Q: What chemical problem does this site pose?

A: The target, a bacterial nucleotidyltransferase domain-containing protein, presents aromatic rings interspersed with charged side chains and backbone polar groups. A binder has to cover the greasy surfaces without leaving the polar ones short of partners. The structures and outcomes here are all computed predictions, not laboratory measurements.

Q: The target sequence is: MGSLDQATLSADERTVLERFVDTLHLRLGDELDAVWLFGSRARGERVTALSDVDVLVIAKDATWSGSTRIHEALHDVAHEVALSKVAWAFSVHVHDSSWIDQRRAIESFFVAEVDRDHIDLTPA

The starting minibinder, with two helices, is our first baseline: NIYEYYFIISRGRLHTKIYDFTKFIDDNDDDDDDDEFIEQLNIVIISLKIFLFNLFAYLKYLISQ

This is the structural model for those sequences.
Amino acid sequence: MGSLDQATLSADERTVLERFVDTLHLRLGDELDAVWLFGSRARGERVTALSDVDVLVIAKDATWSGSTRIHEALHDVAHEVALSKVAWAFSVHVHDSSWIDQRRAIESFFVAEVDRDHIDLTPA
Amino acid sequence: NIYEYYFIISRGRLHTKIYDFTKFIDDNDDDDDDDEFIEQLNIVIISLKIFLFNLFAYLKYLISQ
């Protein structure tokens, strides 16, 4: 997998992102199918005031409750390293694999863009 | 279609901003900081307005087919 070297992330954003992925791996185990960075940051585009760190989490539990726990992990890791405000730069999108497969089957613009541009952060 | 893309993106961003606001409330030790509270609430309201705009644009597209 390509590294985060291509992404336009600040040092603090990279720290939070890497810890977020590690914590998702720890807390979700086999329930975590993938973590992808996508959007303008993954494409290496210049950061603007409107540019979020877009992360797609593909997980077995993509309900509101499951998504809330995933967002909680982001804020927990940011707080642990005294970077709580950095979490505000993130936009976390949570879906299960069947939703992604269905969107891909109908050639969804969303999945087509993500499939083209993402950086795979999924733990081995 | 592009309306689907914006709807999906804005939904995820709205969820994130709702959670960010919840954490802000939980972590705030100063009950007298009304200006900061209103500013953070406005971020959620703006995100909600953008989501609703994209939702209705997508629904209008679907109806017009």
């Amino acid at each position: 997998m390509g590294s985060l070297d291509q992404a336009t992330l600040s040092a603090d954003e990279r720290t939070v992102l890497e810890r977020f992925v590690d914590t998702l791996h720890l807390r979700l185990g086999d329930e975590l199918d993938a973590v992808w960075l996508f959007g303008s940051r993954a494409r290496g585009e210049r950061v603007t005031a409107l540019s979020d760190v877009d992360v797609l989490v593909i997980a077995k539990d993509a309900t509101w409750s499951g998504s809330t726990r995933i967002h909680e992990a982001l804020h927990d890791v940011a707080h642990e390293v005294a970077l709580s405000k950095v979490a505000w730069a993130f936009s976390v999108h949570v879906h299960d694999s069947s939703w992604i497969d269905q969107r891909r089957a109908i050639e969804s613009f969303f999945v087509a863009e993500v499939d083209r541009d993402h950086i795979d952060l999924t733990p081995a | 279609n592009i309306y689907e893309y914006y709807f999906i993106i804005s939904r995820g961003r709205l969820h994130t901003k709702i959670y960010d606001f919840t954490k802000f409330i939980d972590d705030n030790d100063d009950d007298d900081d009304d200006d900061e509270f209103i500013e953070q609430l406005n971020i959620v309201i703006i995100s909600l307005k953008i989501f609703l705009f994209n939702l209705f644009a997508y629904l209008k597209y679907l109806i017009s087919q």

Describe the change in predicted affinity resulting from Y19F in the binder.

A: Predicted affinity holds about steady, so the baseline stays. In the first helix, Phe19 lies against target Thr68, His71, Glu72 and His75, just as Tyr19 does. The hydroxyl appears dispensable.

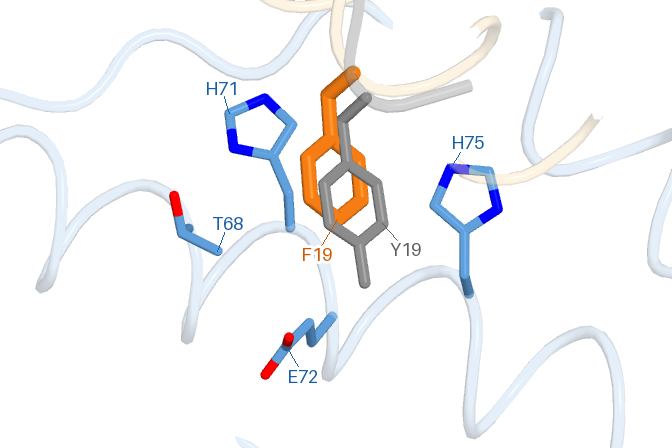
Y19F beside target Thr68, His71, Glu72 and His75, with the old side chain gray, the new one orange and target residues blue. Throughout, dashed lines are the polar contacts of just the one model drawn; a bond that most other predictions lack is treated as absent in the text.

Q: Judge the Q40L variant: does predicted binding drop?

A: No, it climbs, and this becomes the baseline. Both side chains reach from the second helix to target Trp88, but leucine probably suits the indole ring better than a polar amide does. Binder Glu39 also gains contact with Trp88 and a salt bridge to target Lys85, while binder Lys17 adds a hydrogen bond to the backbone of target Phe90. Binder Tyr19 loses target Thr68.

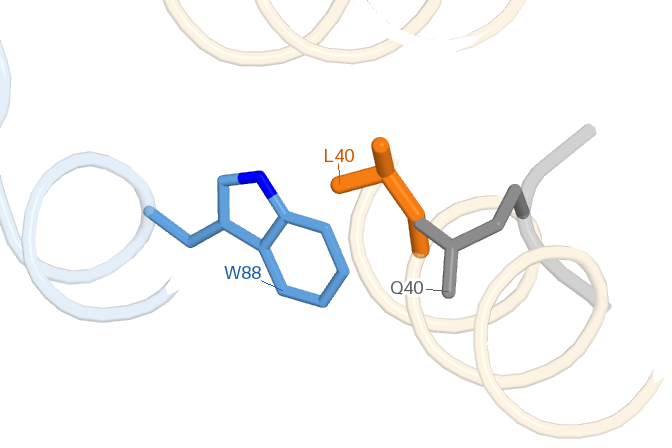
Q40L beside target Trp88.

Q: Would N1Y be a gain or a loss for binding?

A: A predicted loss, so it is dropped. At the binder's tip, asparagine and tyrosine alike only graze target Phe109. The larger ring finds no new partner, and the contacts don't explain the decline.

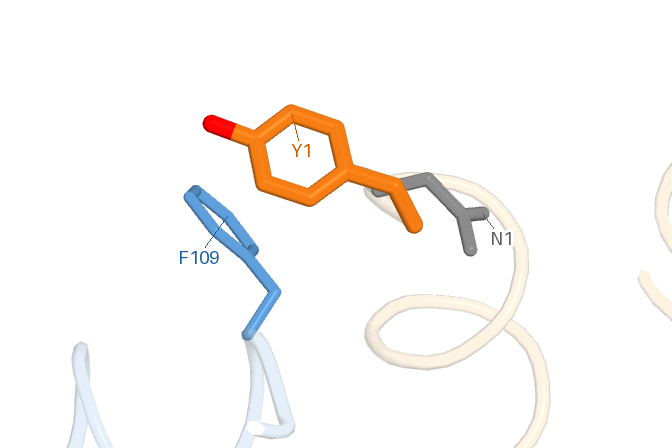
N1Y near target Phe109.

Q: Would a variant with E4F, I8F and E39F be a stronger or a weaker candidate?

A: Far weaker, the prediction suggests, and it is set aside. In the baseline, binder Glu4 and Glu39 form salt bridges with target Arg103 and Lys85, while binder Ile8 rests on target Trp99 and Phe110. The variant cannot be placed reliably. Lost charge pairs and crowding are plausible causes, but no single substitution can be blamed.

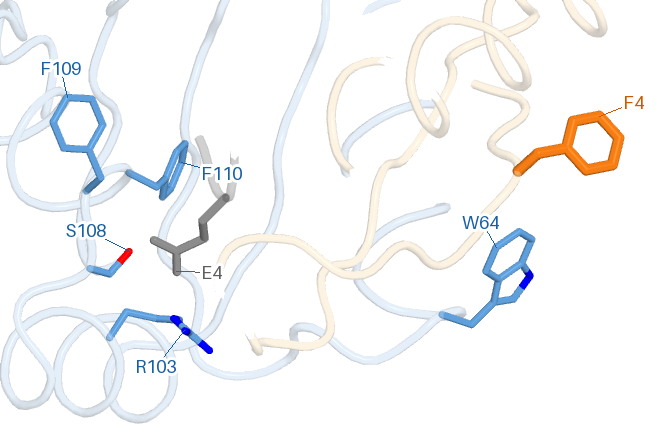
E4F, with the variant overlaid on the earlier pose, near target Trp64, Arg103, Ser108, Phe109 and Phe110.

Q: Does K23R weaken binding?

A: No, predicted binding looks unaffected, and Lys23 stays. Arginine keeps the first helix's contact with target His75 and adds a salt bridge to target Asp76. That pair may be worth little because water competes for both charges.

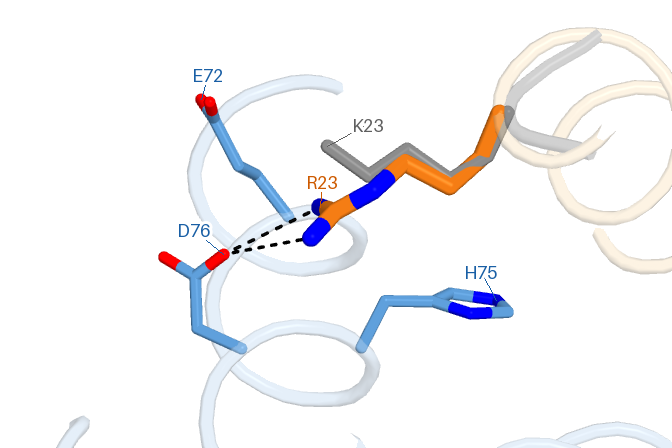
K23R beside target Glu72, His75 and Asp76.

Q: What change in predicted affinity results from T16R?

A: Hardly any, so Thr16 remains. Midway along the first helix, threonine touches target Ser91 and hydrogen-bonds to target His71 and the backbone of Val92. Arginine gives up the Val92 bond but reaches the target's Leu74 and His71 backbone, while binder Asp20 loses target His75. The gains and losses seem to cancel.

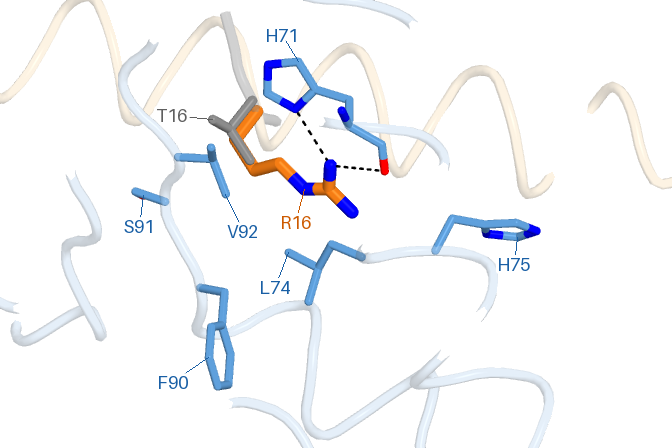
T16R among target His71, Leu74, His75, Phe90, Ser91 and Val92.

Q: Judge G12F, K17N and Y19R together: does binding drop?

A: Yes, it drops steeply in the prediction, and the baseline stands. Binder Gly12 sits near target Val92 and His93, where a large ring might not fit. Binder Lys17 pairs with target Asp52 and bonds to the backbone of Trp88 and Phe90, a reach asparagine probably lacks. Arginine also replaces the binder ring lying on target His71. With no dependable pose for the variant, these remain guesses.

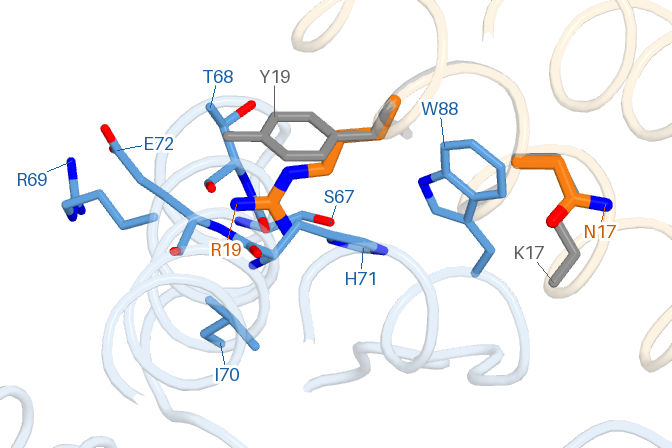
Y19R and K17N, with the variant overlaid on the earlier pose, near target Thr68, His71, Glu72 and Trp88.

Q: Would Y5V, R11D and Y19F amount to a gain or a loss?

A: A large predicted loss, and none is kept. Binder Tyr5 covers target Phe109, Phe110 and Glu113, perhaps more than valine can span, while binder Arg11 only brushes target His95 and Trp99. The variant's placement is uncertain. Y19F alone was neutral earlier, so suspicion falls on the other two or on the combination.

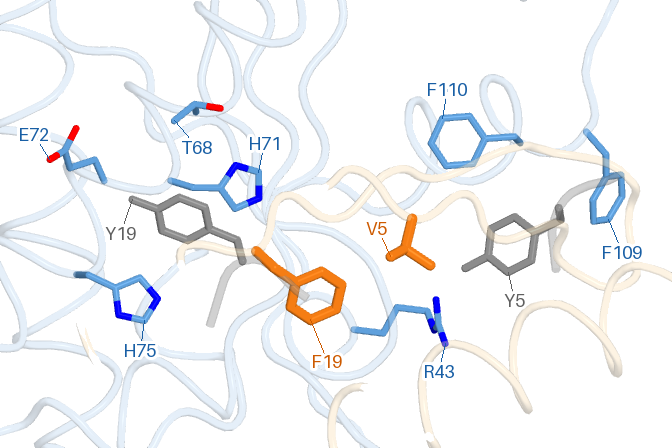
Y5V and Y19F, with the variant overlaid on the earlier pose, near target His71, His75, Phe109 and Phe110.

Q: Would the E4Q variant be a stronger or a weaker candidate?

A: Weaker, by prediction, so Glu4 stays. Early in the first helix, glutamate forms a salt bridge with target Arg103 and hydrogen bonds with target Ser108 and the Phe109 backbone. Glutamine keeps only the Ser108 bond. Since the side chains are nearly the same size, the negative charge is probably what matters.

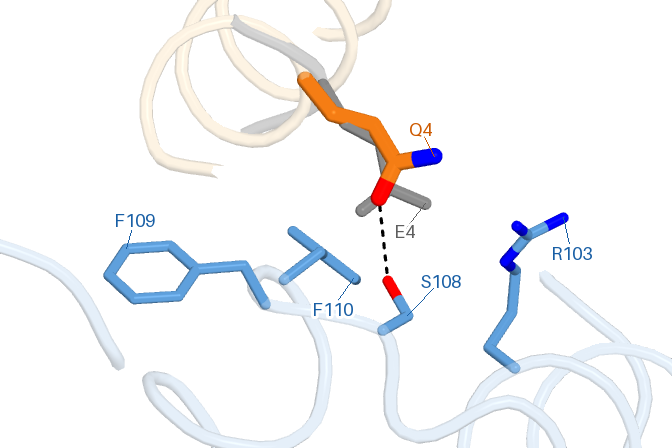
E4Q beside target Arg103, Ser108, Phe109 and Phe110.

Q: Does combining N1S, H15E and Y19F weaken binding?

A: No, it greatly strengthens predicted binding, and all three enter the baseline. Binder Ser1 still only grazes target Phe109. Binder His15 rests on target Trp64, whereas Glu15 has no lasting partner. Binder Phe19 keeps target His71, picks up Thr68 and leaves Glu72 and His75. Binder Arg13 trades target Asp54 and Ser91 for a salt bridge with Asp52. These shifts don't readily explain so large a gain, and no one substitution can take the credit.

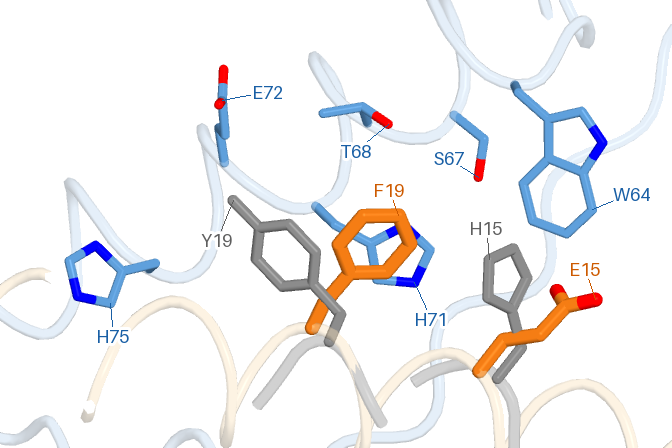
Y19F and H15E near target Trp64, Ser67, Thr68, His71, Glu72 and His75.

Q: Describe what E4Q, R13M and Y58W together do to predicted affinity.

A: It falls sharply, and they are discarded. Binder Arg13 holds target Asp52 and the Leu50 backbone, but Met13 lands on target Trp64, Ser67, Thr68 and His71. Binder Gln4 leaves target Arg103 and ends up barely reaching Trp88, and position 58 in the second helix loses its faint contact with Arg103. The binder has evidently shifted, perhaps because both charged anchors are gone, though only E4Q has been tested alone.

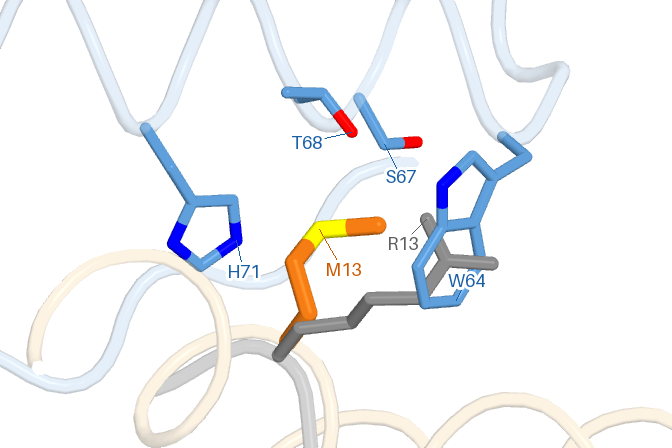
R13M, with the old binder overlaid on the new pose, beside target Trp64, Ser67, Thr68 and His71.

Q: Judge the L40N variant: does predicted binding drop?

A: Yes, it drops, so Leu40 stays. Asparagine still touches target Trp88. Binder Lys17 and Ile43 gain contact with that ring, but binder Glu39 leaves it and Lys17 loses its bond to the target Phe90 backbone. Leucine now outperforms both amides, which suggests a preference for a nonpolar side chain.

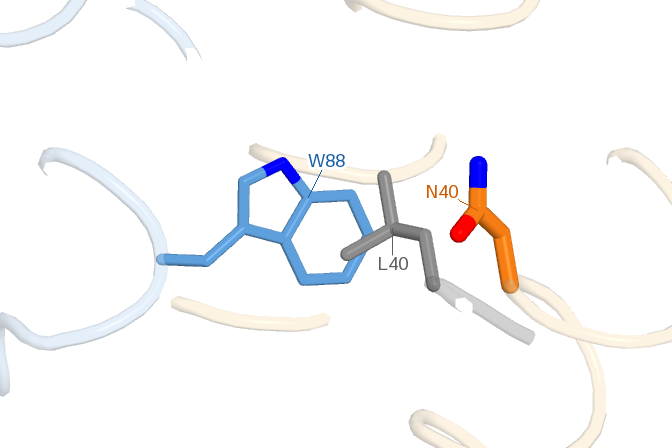
L40N beside target Trp88.

Q: Would F19S, E36W and E39M be a gain or a loss?

A: A heavy predicted loss, leaving the baseline as it is. Serine removes the binder ring resting on target Thr68 and His71. Methionine cannot replace binder Glu39's salt bridge to target Lys85, and tryptophan adds bulk where binder Glu36 only skims target Lys85 and Trp88. No trustworthy pose emerges, so their separate effects are unknown.

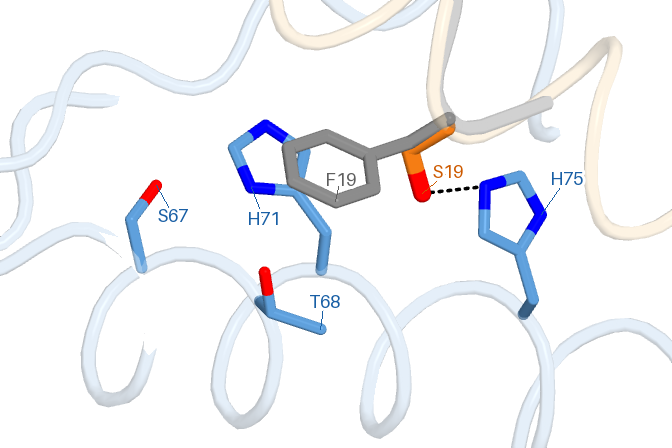
F19S near target Ser67, Thr68, His71 and His75.

Q: Would the D20L variant be a stronger or a weaker candidate?

A: Stronger, the prediction says, and it becomes the baseline. Asp20 holds a charge from the first helix against target Trp88, whereas leucine covers both Trp88 and Ala87. Binder Lys17, Phe21 and Ile43 also close onto the indole, although binder Glu39 leaves it and Phe19 loses target Thr68. A fuller hydrophobic cluster is the likely benefit.

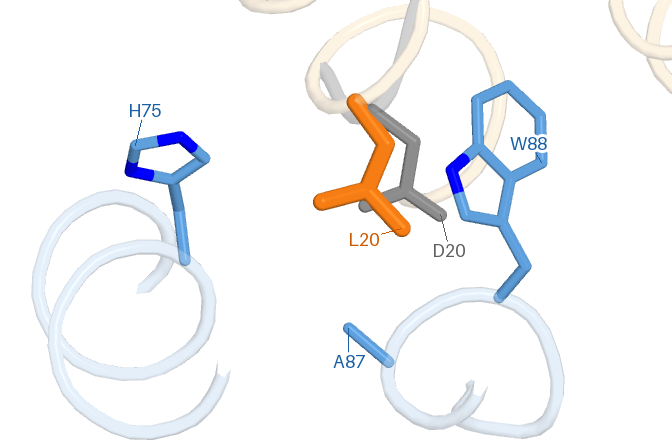
D20L beside target His75, Ala87 and Trp88.

Q: Does Y5K weaken binding?

A: No, predicted binding is about the same, and Tyr5 is retained. Lysine still lies along target Phe109, Phe110 and Glu113, adding a salt bridge to the last, while binder Ile9 moves from target Phe38 to Phe110. Lysine's long carbon chain and charge pair may make up for the missing ring.

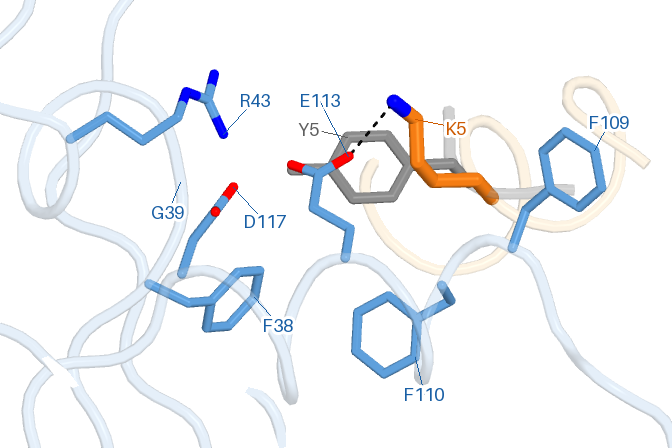
Y5K near target Phe38, Arg43, Phe109, Phe110, Glu113 and Asp117.

Q: Describe the change in predicted affinity from I25V.

A: It holds steady, and the baseline is unchanged. Neither side chain at this first-helix position makes lasting contact with the target, so removing a methyl group presumably matters little.

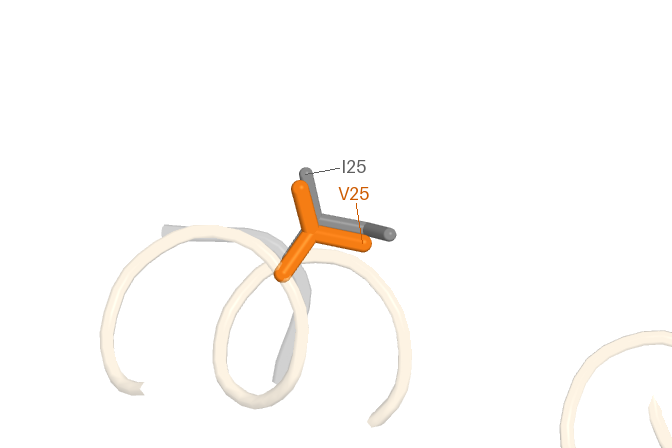
I25V, with no target residue close enough to be drawn.

Q: Judge the G12A variant: does binding drop?

A: No, it stays level in the prediction, and Gly12 remains. Glycine barely reaches target Ser91, Val92 and His93, while alanine's methyl group settles against His93. There seems to be room for a small side chain, but no clear reward.

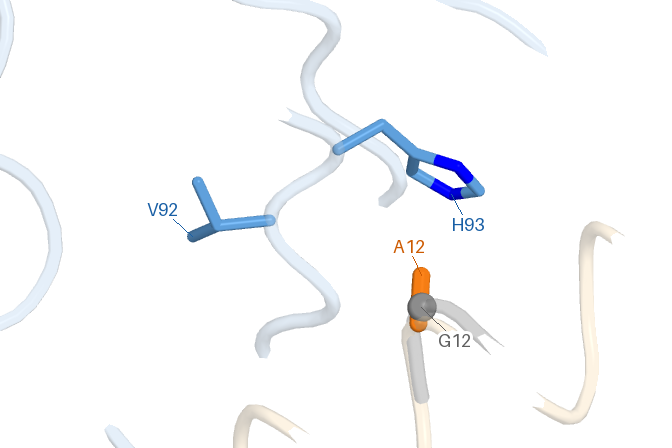
G12A beside target Val92 and His93.

Q: On the present baseline, would K23R be a gain or a loss?

A: Neither is predicted, so Lys23 stays again. Both side chains rest on target His75, and this time the salt bridge to target Asp76 is absent. That fits the idea that the pair contributes little.

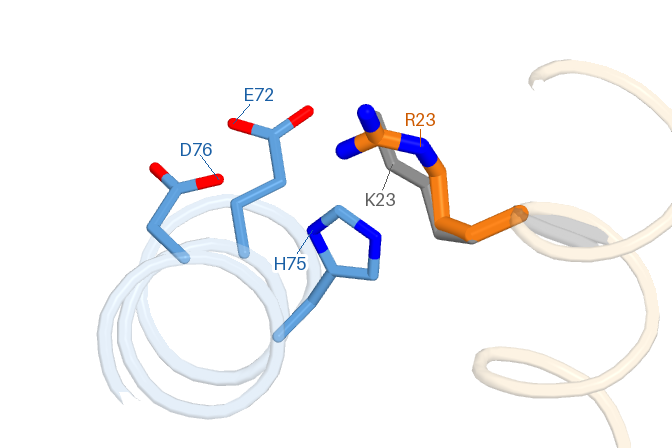
K23R near target Glu72, His75 and Asp76.

Q: Would the I9M variant be a stronger or a weaker candidate?

A: Neither; it is predicted to be equivalent and is not carried forward. From the first helix, isoleucine contacts target Phe38, and methionine extends to target Asp54 and Phe110 as well. The cost of ordering a more flexible chain may offset the added contact.

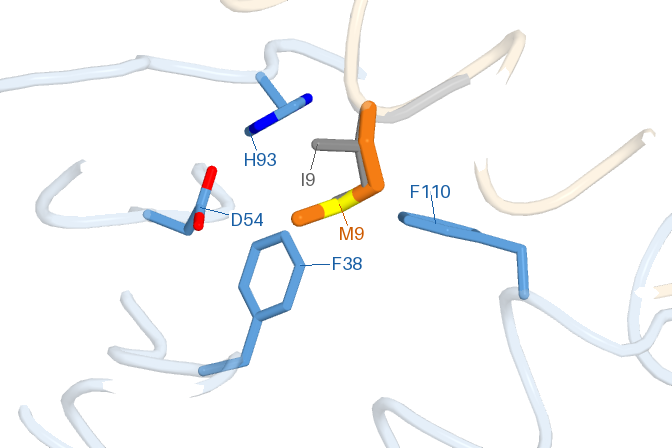
I9M among target Phe38, Asp54, His93 and Phe110.

Q: Which design comes out best overall?

A: The one from the D20L round, which also carries Q40L, N1S, H15E and Y19F. It is predicted to bind far better than the start, with a confidently modelled interface.

Its sequence is: SIYEYYFIISRGRLETKIFLFTKFIDDNDDDDDDDEFIELLNIVIISLKIFLFNLFAYLKYLISQ

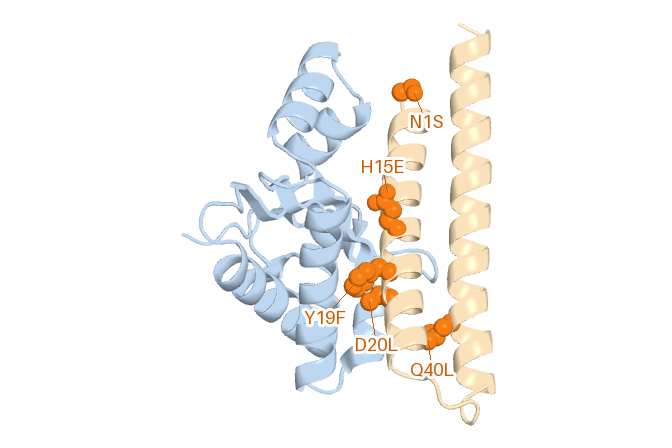
The whole final complex, with the target pale blue, the binder pale orange and side chains that differ from the start as orange spheres.

Q: What does this target want from a binder?

A: The predictions favor a hydrophobic cluster around target Trp88, with leucines at binder positions 20 and 40 supported by Phe21, Ile43 and Val44. At the target's other aromatic patch, formed by Phe38, Trp99, Phe109 and Phe110, the binder supplies Ile2, Tyr5, Ile8 and Ile9. Long alternatives are tolerated there, namely lysine at 5 and methionine at 9.

Among polar contacts, the clearest predicted preference is for a negative charge at binder position 4, facing target Arg103. The best design also pairs binder Arg13 and Lys17 with target Asp52, and binder Glu39 with target Lys85, though none of these is tested alone. Binder Thr16 and a ring at position 19 engage target His71. Ser1 and Glu15 belong to a favored combination, for reasons that remain unclear.

The predictions argue against aspartate at binder position 20, amides at 40, glutamine at 4 and tyrosine at 1. Combinations that strip out salt bridges while adding large rings also fare badly. An extra contact alone, as with arginine at 23 or methionine at 9, brings no clear predicted gain.